Engineer: The target is an SCP2 sterol-binding domain-containing protein from a Chloroflexota bacterium, possibly just one domain: MAAPARPFWTTPTGTPGTMPEVVLASGDEASGLANMLGTLLAQNVERHPEKYRDFRKVNASVVFDITDLGSAVTLSFAGDTCTVHEGAVGRPRVRLRTDSATLMGMSQVRIGALGLPNYIDPAGRAVLQAMARGKLRIQGIRHLVTLNRVTRLFSVV

The starting minibinder is: SDELRRARHYAPLVDAALAQRRRRRGDDEDDEEDEEDARALRTFARLLRAGDLPGIARFVAAN

Computed backbone of the complex, before any changes:
Amino acid sequence: MAAPARPFWTTPTGTPGTMPEVVLASGDEASGLANMLGTLLAQNVERHPEKYRDFRKVNASVVFDITDLGSAVTLSFAGDTCTVHEGAVGRPRVRLRTDSATLMGMSQVRIGALGLPNYIDPAGRAVLQAMARGKLRIQGIRHLVTLNRVTRLFSVV
Amino acid sequence: SDELRRARHYAPLVDAALAQRRRRRGDDEDDEEDEEDARALRTFARLLRAGDLPGIARFVAAN
């Protein structure tokens, strides 16, 4: 009899109530996409405490629908917890539909002086080009603050 | 100058997003959400062209 799996990027040994946590709703059965996004988010937040504020203030669902993987996940942000659900569920504030290469390229977008994505550098230009060419679709793009927070949370640079 | 730089930041994103909407003409399931996005982005584009920095700030805060 196996004990229930603990979310692999959260730990009870951290400072109580201060570190945001990422939970995979499907645990050990989580898709590769859910594992990848959950790991990236957890690692970024762990490494960069300045991202805690963005994490806590999203307070929305964000869907990632990745066309070449035939897979989608929903990130439900509620306070100190982000739960990663399989599939496109609910009514997300922001829904991103794109391919896996474009998704990974978005993590390379630098954050400029105003806390806004840098669209002048090659990584930022590539994102705009993907949008113009239909390779990246963003529903709910009017929610610029949410979009900026999510971009900052996933940026590795 | 900083305020002008901030206003210009969103223009390429708005243009790309509006172009994205035109390419999806005929996708019916998301029409209402897409209409809200389009309406908001057209308003924001007008604010950008007018250089209405207080209006831009209010738009960002409201969404």

How does it sit?

Analyst: All structures and binding effects here are computed predictions, with no laboratory measurement behind them. The binder has 63 residues, and every residue I number above that is the target's. Helix 1 lays Y10 and L13 against a hydrophobic surface including L116, Y119, M131, I141 and L144. Helix 2 brings acidic side chains to R137 and R142.

Engineer: The first round is H9L/E33L. Does it compromise binding?

Analyst: H9 in helix 1 touches L116, P117 and Y119 and hydrogen-bonds to the P117 backbone, while E33 in helix 2 forms a salt bridge with R142. Yes, predicted binding is compromised. L9 touches I120 instead, and L33 finds no lasting partner. Leucine can make neither polar interaction, which may explain the decline.

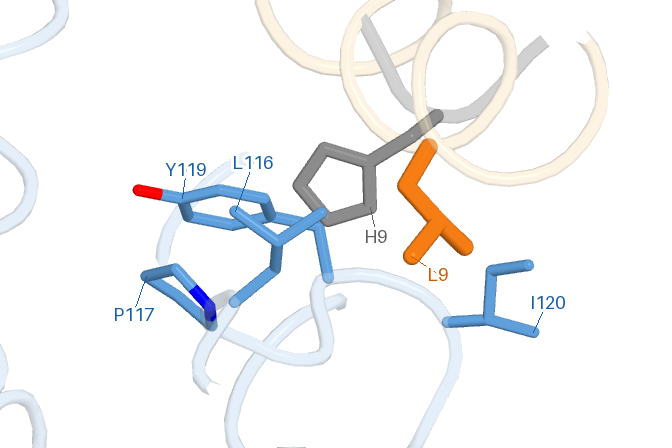
H9L is shown near target L116, P117, Y119 and I120, with the old side chain gray, the new one orange and target residues blue. The close-ups each come from a single predicted structure, whose polar contacts are dashed; a bond that most other predictions lack is treated as absent in the text.

Engineer: Does P12A/F44K improve on the incumbent, our best design so far?

Analyst: P12 in helix 1 grazes L128, and F44 in helix 2 rests on L144. No, predicted binding declines sharply, and no reliable pose emerges. Placing a charge against leucine is a plausible cause, though the mutations aren't separated.

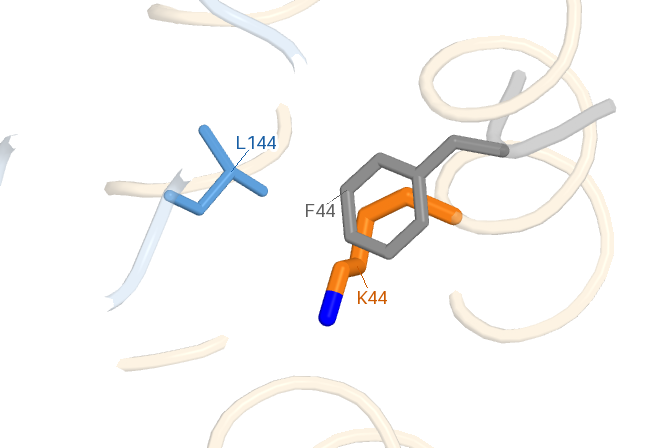
F44K is shown beside target L144.

Engineer: What does Y10E/Q20A do to affinity?

Analyst: Y10 lies against L116 and L144 and hydrogen-bonds to N148. Farther along helix 1, Q20 touches R137 and bonds to the I138 backbone. Expected affinity falls steeply, with no dependable placement. Glutamate probably suits the hydrophobic patch poorly, and alanine cannot replace glutamine's hydrogen bond.

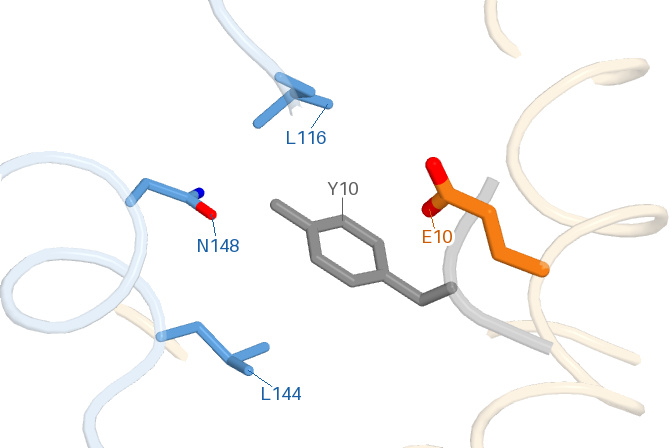
Y10E is overlaid on the earlier pose near target L116, L144 and N148.

Engineer: Tell me if H9N/D37Y compromises binding.

Analyst: H9 sits by P117. D37 in helix 2 hydrogen-bonds to the backbone of G140, I141 and R142 and pairs with the R142 charge. Yes, modelled binding suffers badly, leaving the pose uncertain. A compact carboxylate suits backbone NH groups, and bulky, neutral tyrosine probably cannot substitute.

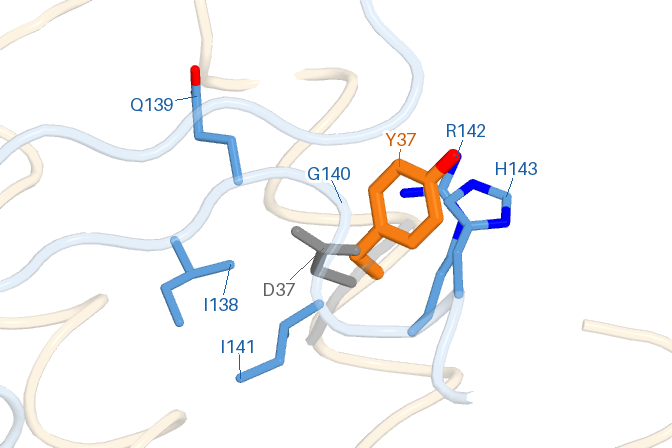
D37Y is overlaid on the earlier pose beside target residues I138 to H143.

Engineer: Does F44N/N63W bind better than the incumbent?

Analyst: F44 covers L144, while the terminal N63 touches R142 and bonds through its backbone to H143. No, predicted binding is far weaker. N44 has no stable contact, and W63 turns to L144. Tryptophan apparently cannot make up for losing both the phenylalanine and the old terminal contacts.

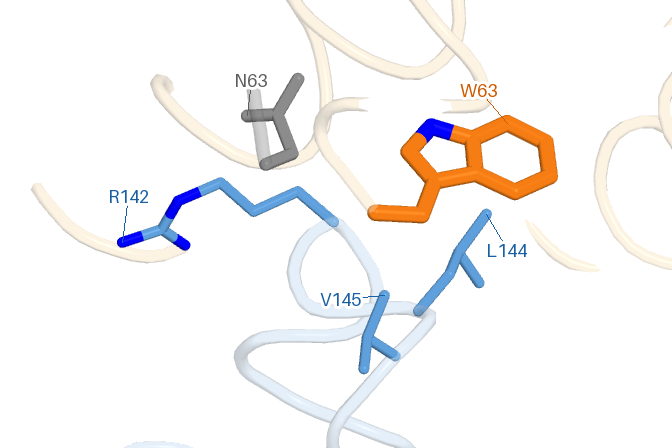
N63W is shown near target R142, L144 and V145, with the old binder overlaid on the new pose.

Engineer: How does L13G/F44L affect affinity?

Analyst: L13 nestles among Y119, L128, M131 and I141, and F44 meets L144. Computed affinity holds about steady, so the incumbent stays. G13 only brushes L128 and M131, while L44 reaches L116. New hydrogen bonds from binder Q20 and R21 to the target backbone may offset the lost packing, and position 44 stays hydrophobic.

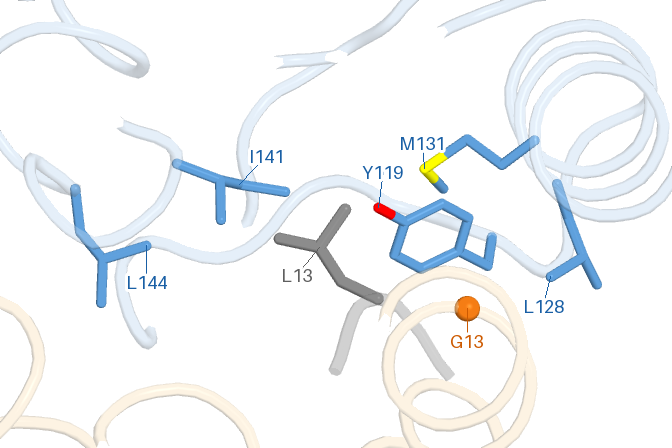
L13G is shown among target Y119, L128, M131 and I141.

Engineer: Does L13M/D37Y hurt binding?

Analyst: L13 occupies that hydrophobic patch, and D37 holds the loop from G140 to R142. Yes, predicted binding drops heavily, with no convincing pose. Methionine is a fairly conservative replacement, so I suspect D37Y, which also features in an earlier large loss.

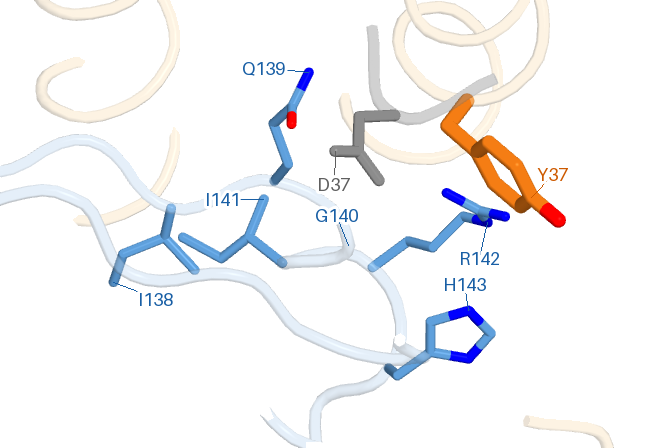
D37Y is laid onto the earlier pose by target G140, I141 and R142.

Engineer: Is R6K/L41F an improvement on the incumbent?

Analyst: R6 in helix 1 leans on L114, and L41 in helix 2 on I141. No, modelled binding declines. K6 moves to L116, which binder Y10 lets go, and F41 spreads across I141, R142 and L144. The ring's wider reach may come at the expense of neighbouring packing.

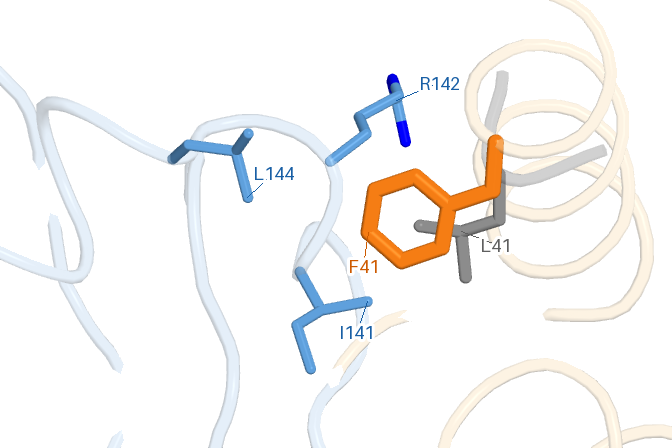
L41F is shown against target I141, R142 and L144.

Engineer: What happens to affinity with H9R/L41F?

Analyst: H9 spans L116, P117 and Y119, and L41 meets I141. Predicted affinity goes down. R9 keeps only L116, while F41 again adds R142 and L144. The shared mutation casts suspicion on phenylalanine at 41, without isolating it.

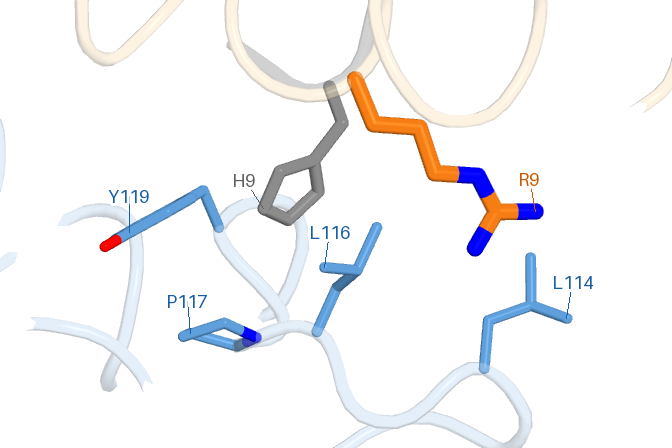
H9R is shown near target L114, L116, P117 and Y119.

Engineer: Tell me whether E33D/F59V weakens binding.

Analyst: E33 pairs with R142, and F59 in helix 3 skims R142 and L144. Yes, binding is predicted to weaken. D33 forms salt bridges with R91 and R142, and V59 just reaches L144. The binder shifts, taking L13 and A16 off M131, which may cost more than the added charge pairing returns.

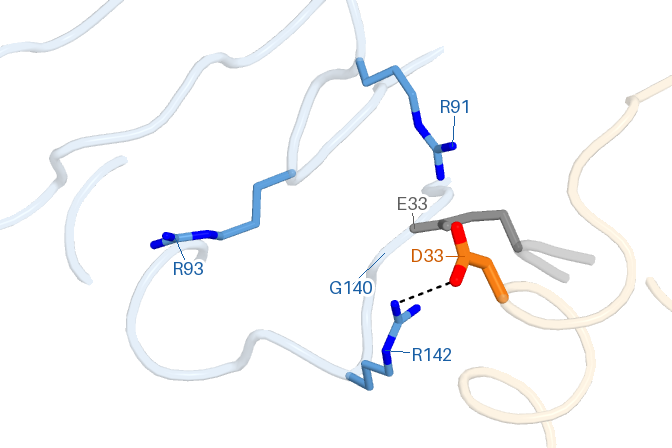
E33D is shown with target R91, R93, G140 and R142.

Engineer: Does D30E/A40D outdo the incumbent?

Analyst: D30, in a binder loop, pairs with R95 and hydrogen-bonds to Q139, while A40 in helix 2 sits against R142. No, expected binding is much poorer, and the pose is unresolved. An acid near arginine looks attractive, but D40 might crowd the already acidic E36 and D37.

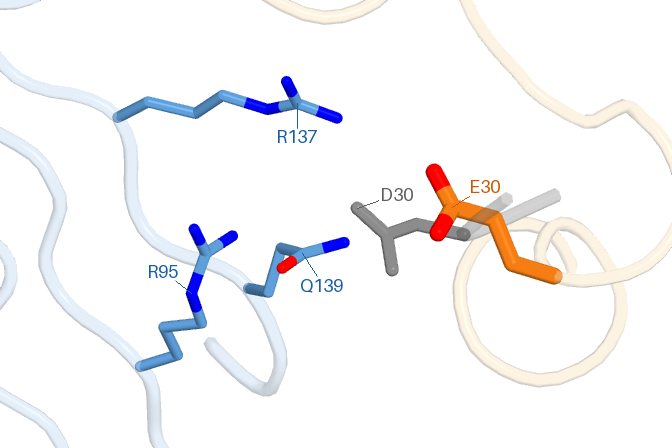
D30E is shown near target R95, R137 and Q139.

Engineer: What does L13R/D27E do to affinity?

Analyst: L13 sits in the patch around M131, whereas loop residue D27 has no regular partner. Computed affinity plunges, and no trustworthy pose remains. Forcing arginine's charge among hydrophobic side chains is the likelier cause.

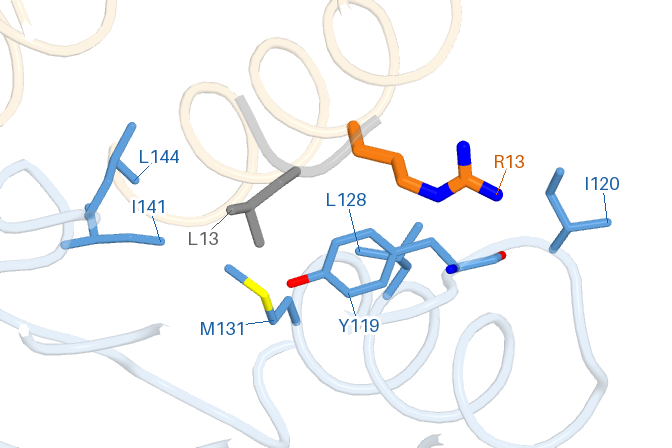
L13R is overlaid on the earlier pose among target Y119, L128, M131 and I141.

Engineer: Is binding compromised by Y10P/A17L?

Analyst: Y10 engages L116, L144 and N148, and A17, also in helix 1, touches I141. Yes, predicted binding is severely compromised, with no settled placement. Proline removes the ring and may distort the helix, while leucine may be too large for position 17.

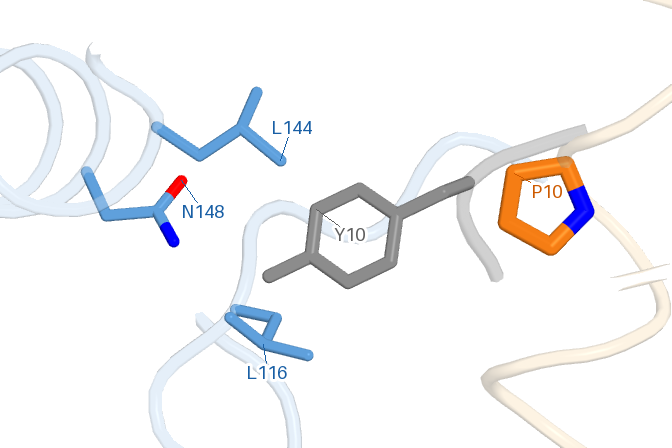
Y10P is laid onto the earlier pose beside target L116, L144 and N148.

Engineer: Compared with the incumbent, does D34L/D37N bind better?

Analyst: D34 in helix 2 pairs with R137 and hydrogen-bonds to Q139, and D37 grips the adjoining target loop. No, modelled binding declines greatly, and there is no credible pose. Both mutations remove negative charge facing arginines, which probably matters here.

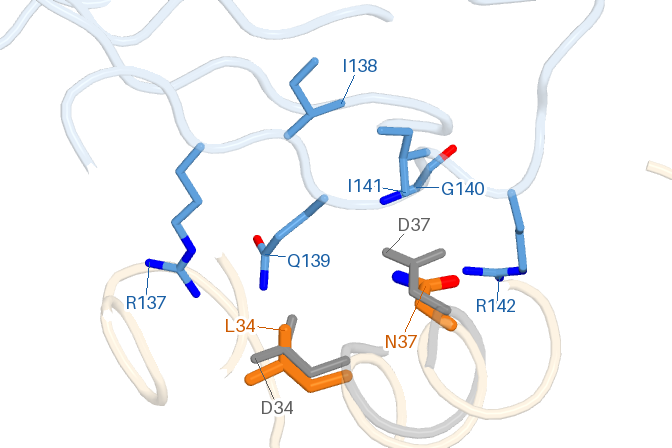
D34L/D37N is overlaid on the earlier pose along target residues R137 to R142.

Engineer: How does affinity respond to L13H/Q20I?

Analyst: L13 contacts Y119, L128, M131 and I141, and Q20 bonds to the I138 backbone. Predicted affinity falls. In a shifted pose, H13 hydrogen-bonds to Y119 and keeps L128 but leaves M131 and I141. I20 merely grazes M131, A132 and G134. The new bond seems insufficient to repay those losses.

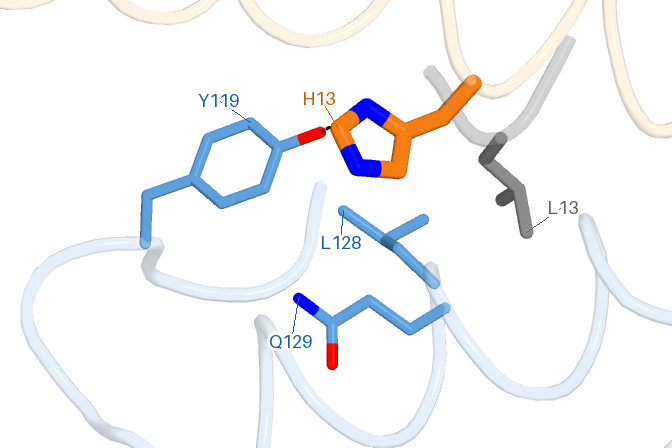
L13H is shown near target Y119, L128 and Q129, with the old binder overlaid on the new pose.

Engineer: Tell me if H9G/L13I compromises binding.

Analyst: H9 has its packing and backbone bond around P117, and L13 its hydrophobic patch. It doesn't; predicted binding strengthens greatly, and this becomes the incumbent. G9 hardly touches the target, and I13 keeps leucine's partners. Binder P12 now meets Y119, V14 meets L144, and Y10 packs against N148. Removing histidine's bulk may let helix 1 settle more snugly, though either mutation could contribute.

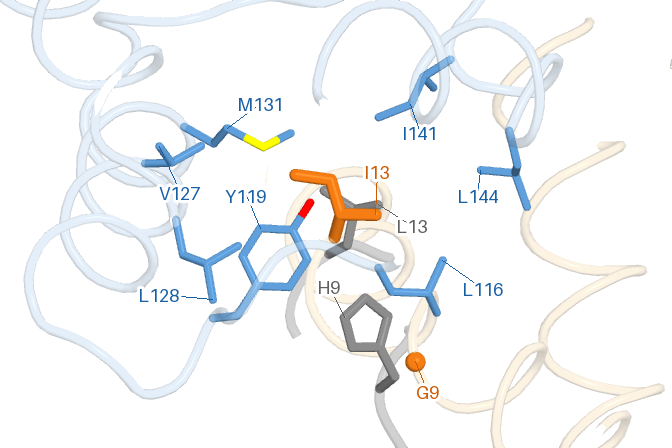
H9G/L13I is shown with target L116, Y119, L128, M131 and I141.

Engineer: Does adding R6L/Q20F improve on that incumbent?

Analyst: R6 touches L114, and Q20 now rests on M131 and hydrogen-bonds to the M131 and L136 backbones. No, computed binding declines sharply. L6 contacts L114 and Y119, F20 lies on R133 and G134, and the binder moves, pulling Y10 from L144 and N148. Glutamine's bonds may be helping to align the helix.

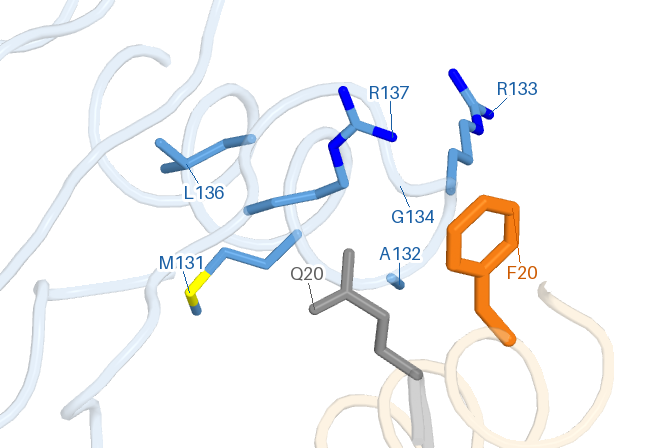
Q20F is shown near target M131, R133, G134 and L136.

Engineer: What does A17G/R21L do to affinity?

Analyst: A17 touches I141, and R21, a helical turn later, bonds to the I138 backbone. The pair raises predicted affinity and joins H9G/L13I in the incumbent. G17 lightly brushes M131 and I141, L21 has no persistent contact, and binder R24 gains packing against R137. These contacts don't readily explain the gain.

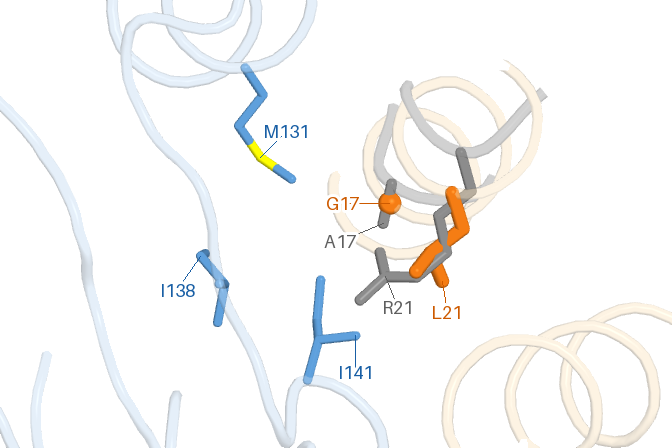
A17G/R21L is shown beside target M131, I138 and I141.

Engineer: Does Q20F/D31T compromise binding?

Analyst: Q20 bonds to the M131 and L136 backbones and touches R137, while loop residue D31 makes no consistent contact. Yes, expected binding is far weaker. F20 lies against M131, A132 and G134, and T31 stays unengaged. Again the pose shifts and Y10 loses L144 and N148, pointing to Q20F as the likely cause.

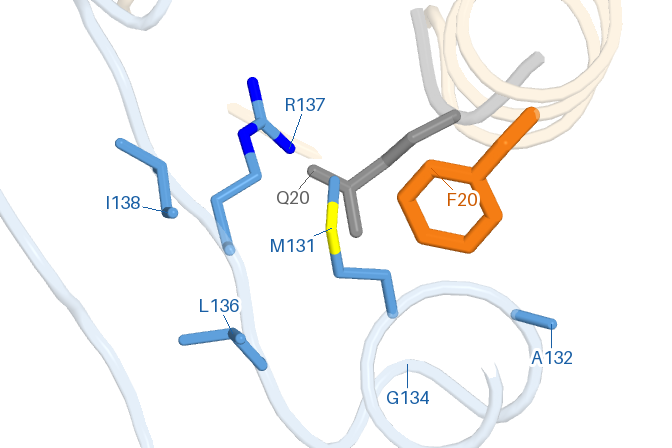
Q20F is shown with target M131, A132, G134, L136 and R137.

Engineer: Which design comes out best overall?

Analyst: It is H9G/L13I/A17G/R21L, predicted to bind far better than the start, with a confidently modelled interface: SDELRRARGYAPIVDAGLAQLRRRRGDDEDDEEDEEDARALRTFARLLRAGDLPGIARFVAAN

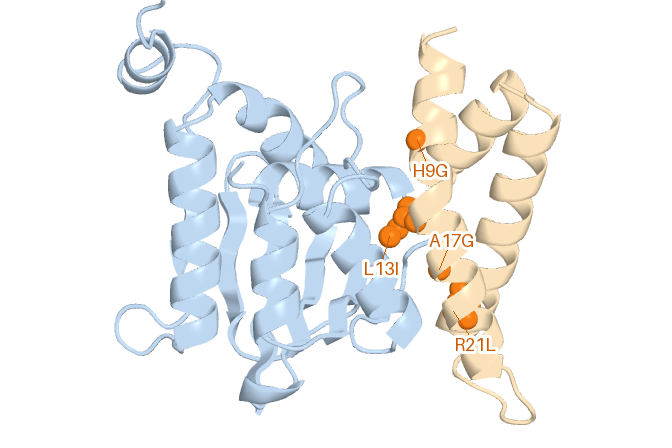
The final complex shows the target in pale blue and the binder in pale orange, with side chains that differ from the start as orange spheres.

Engineer: What does this target want from a binder?

Analyst: The mutations all come in pairs, so individual preferences are inferences. On helix 1, the predictions favor a close-fitting hydrophobic face: Y10 against target L116, L144 and N148, P12 and I13 against Y119, I13 and A16 against M131, and V14 against L144. Glycine is favored at 9 alongside I13, and at 17 alongside L21. Position 20 does best as glutamine, whose amide can hydrogen-bond to the target backbone.

On helix 2, they favor acids facing the target's arginines: D34 at R137, E33 and E36 at R142, and especially D37, which also holds the backbone from G140 to R142. Next come a small A40, leucine at 41 and a hydrophobic side chain at 44.

The predictions discourage charge at 10, 13 or 40, proline at 10, polar residues at 44, nonpolar replacements for Q20, and giving up the D37 carboxylate. They also caution against adding bulk just to reach more of the target, since both designs with F41 spread that residue's contacts yet have weaker predicted binding.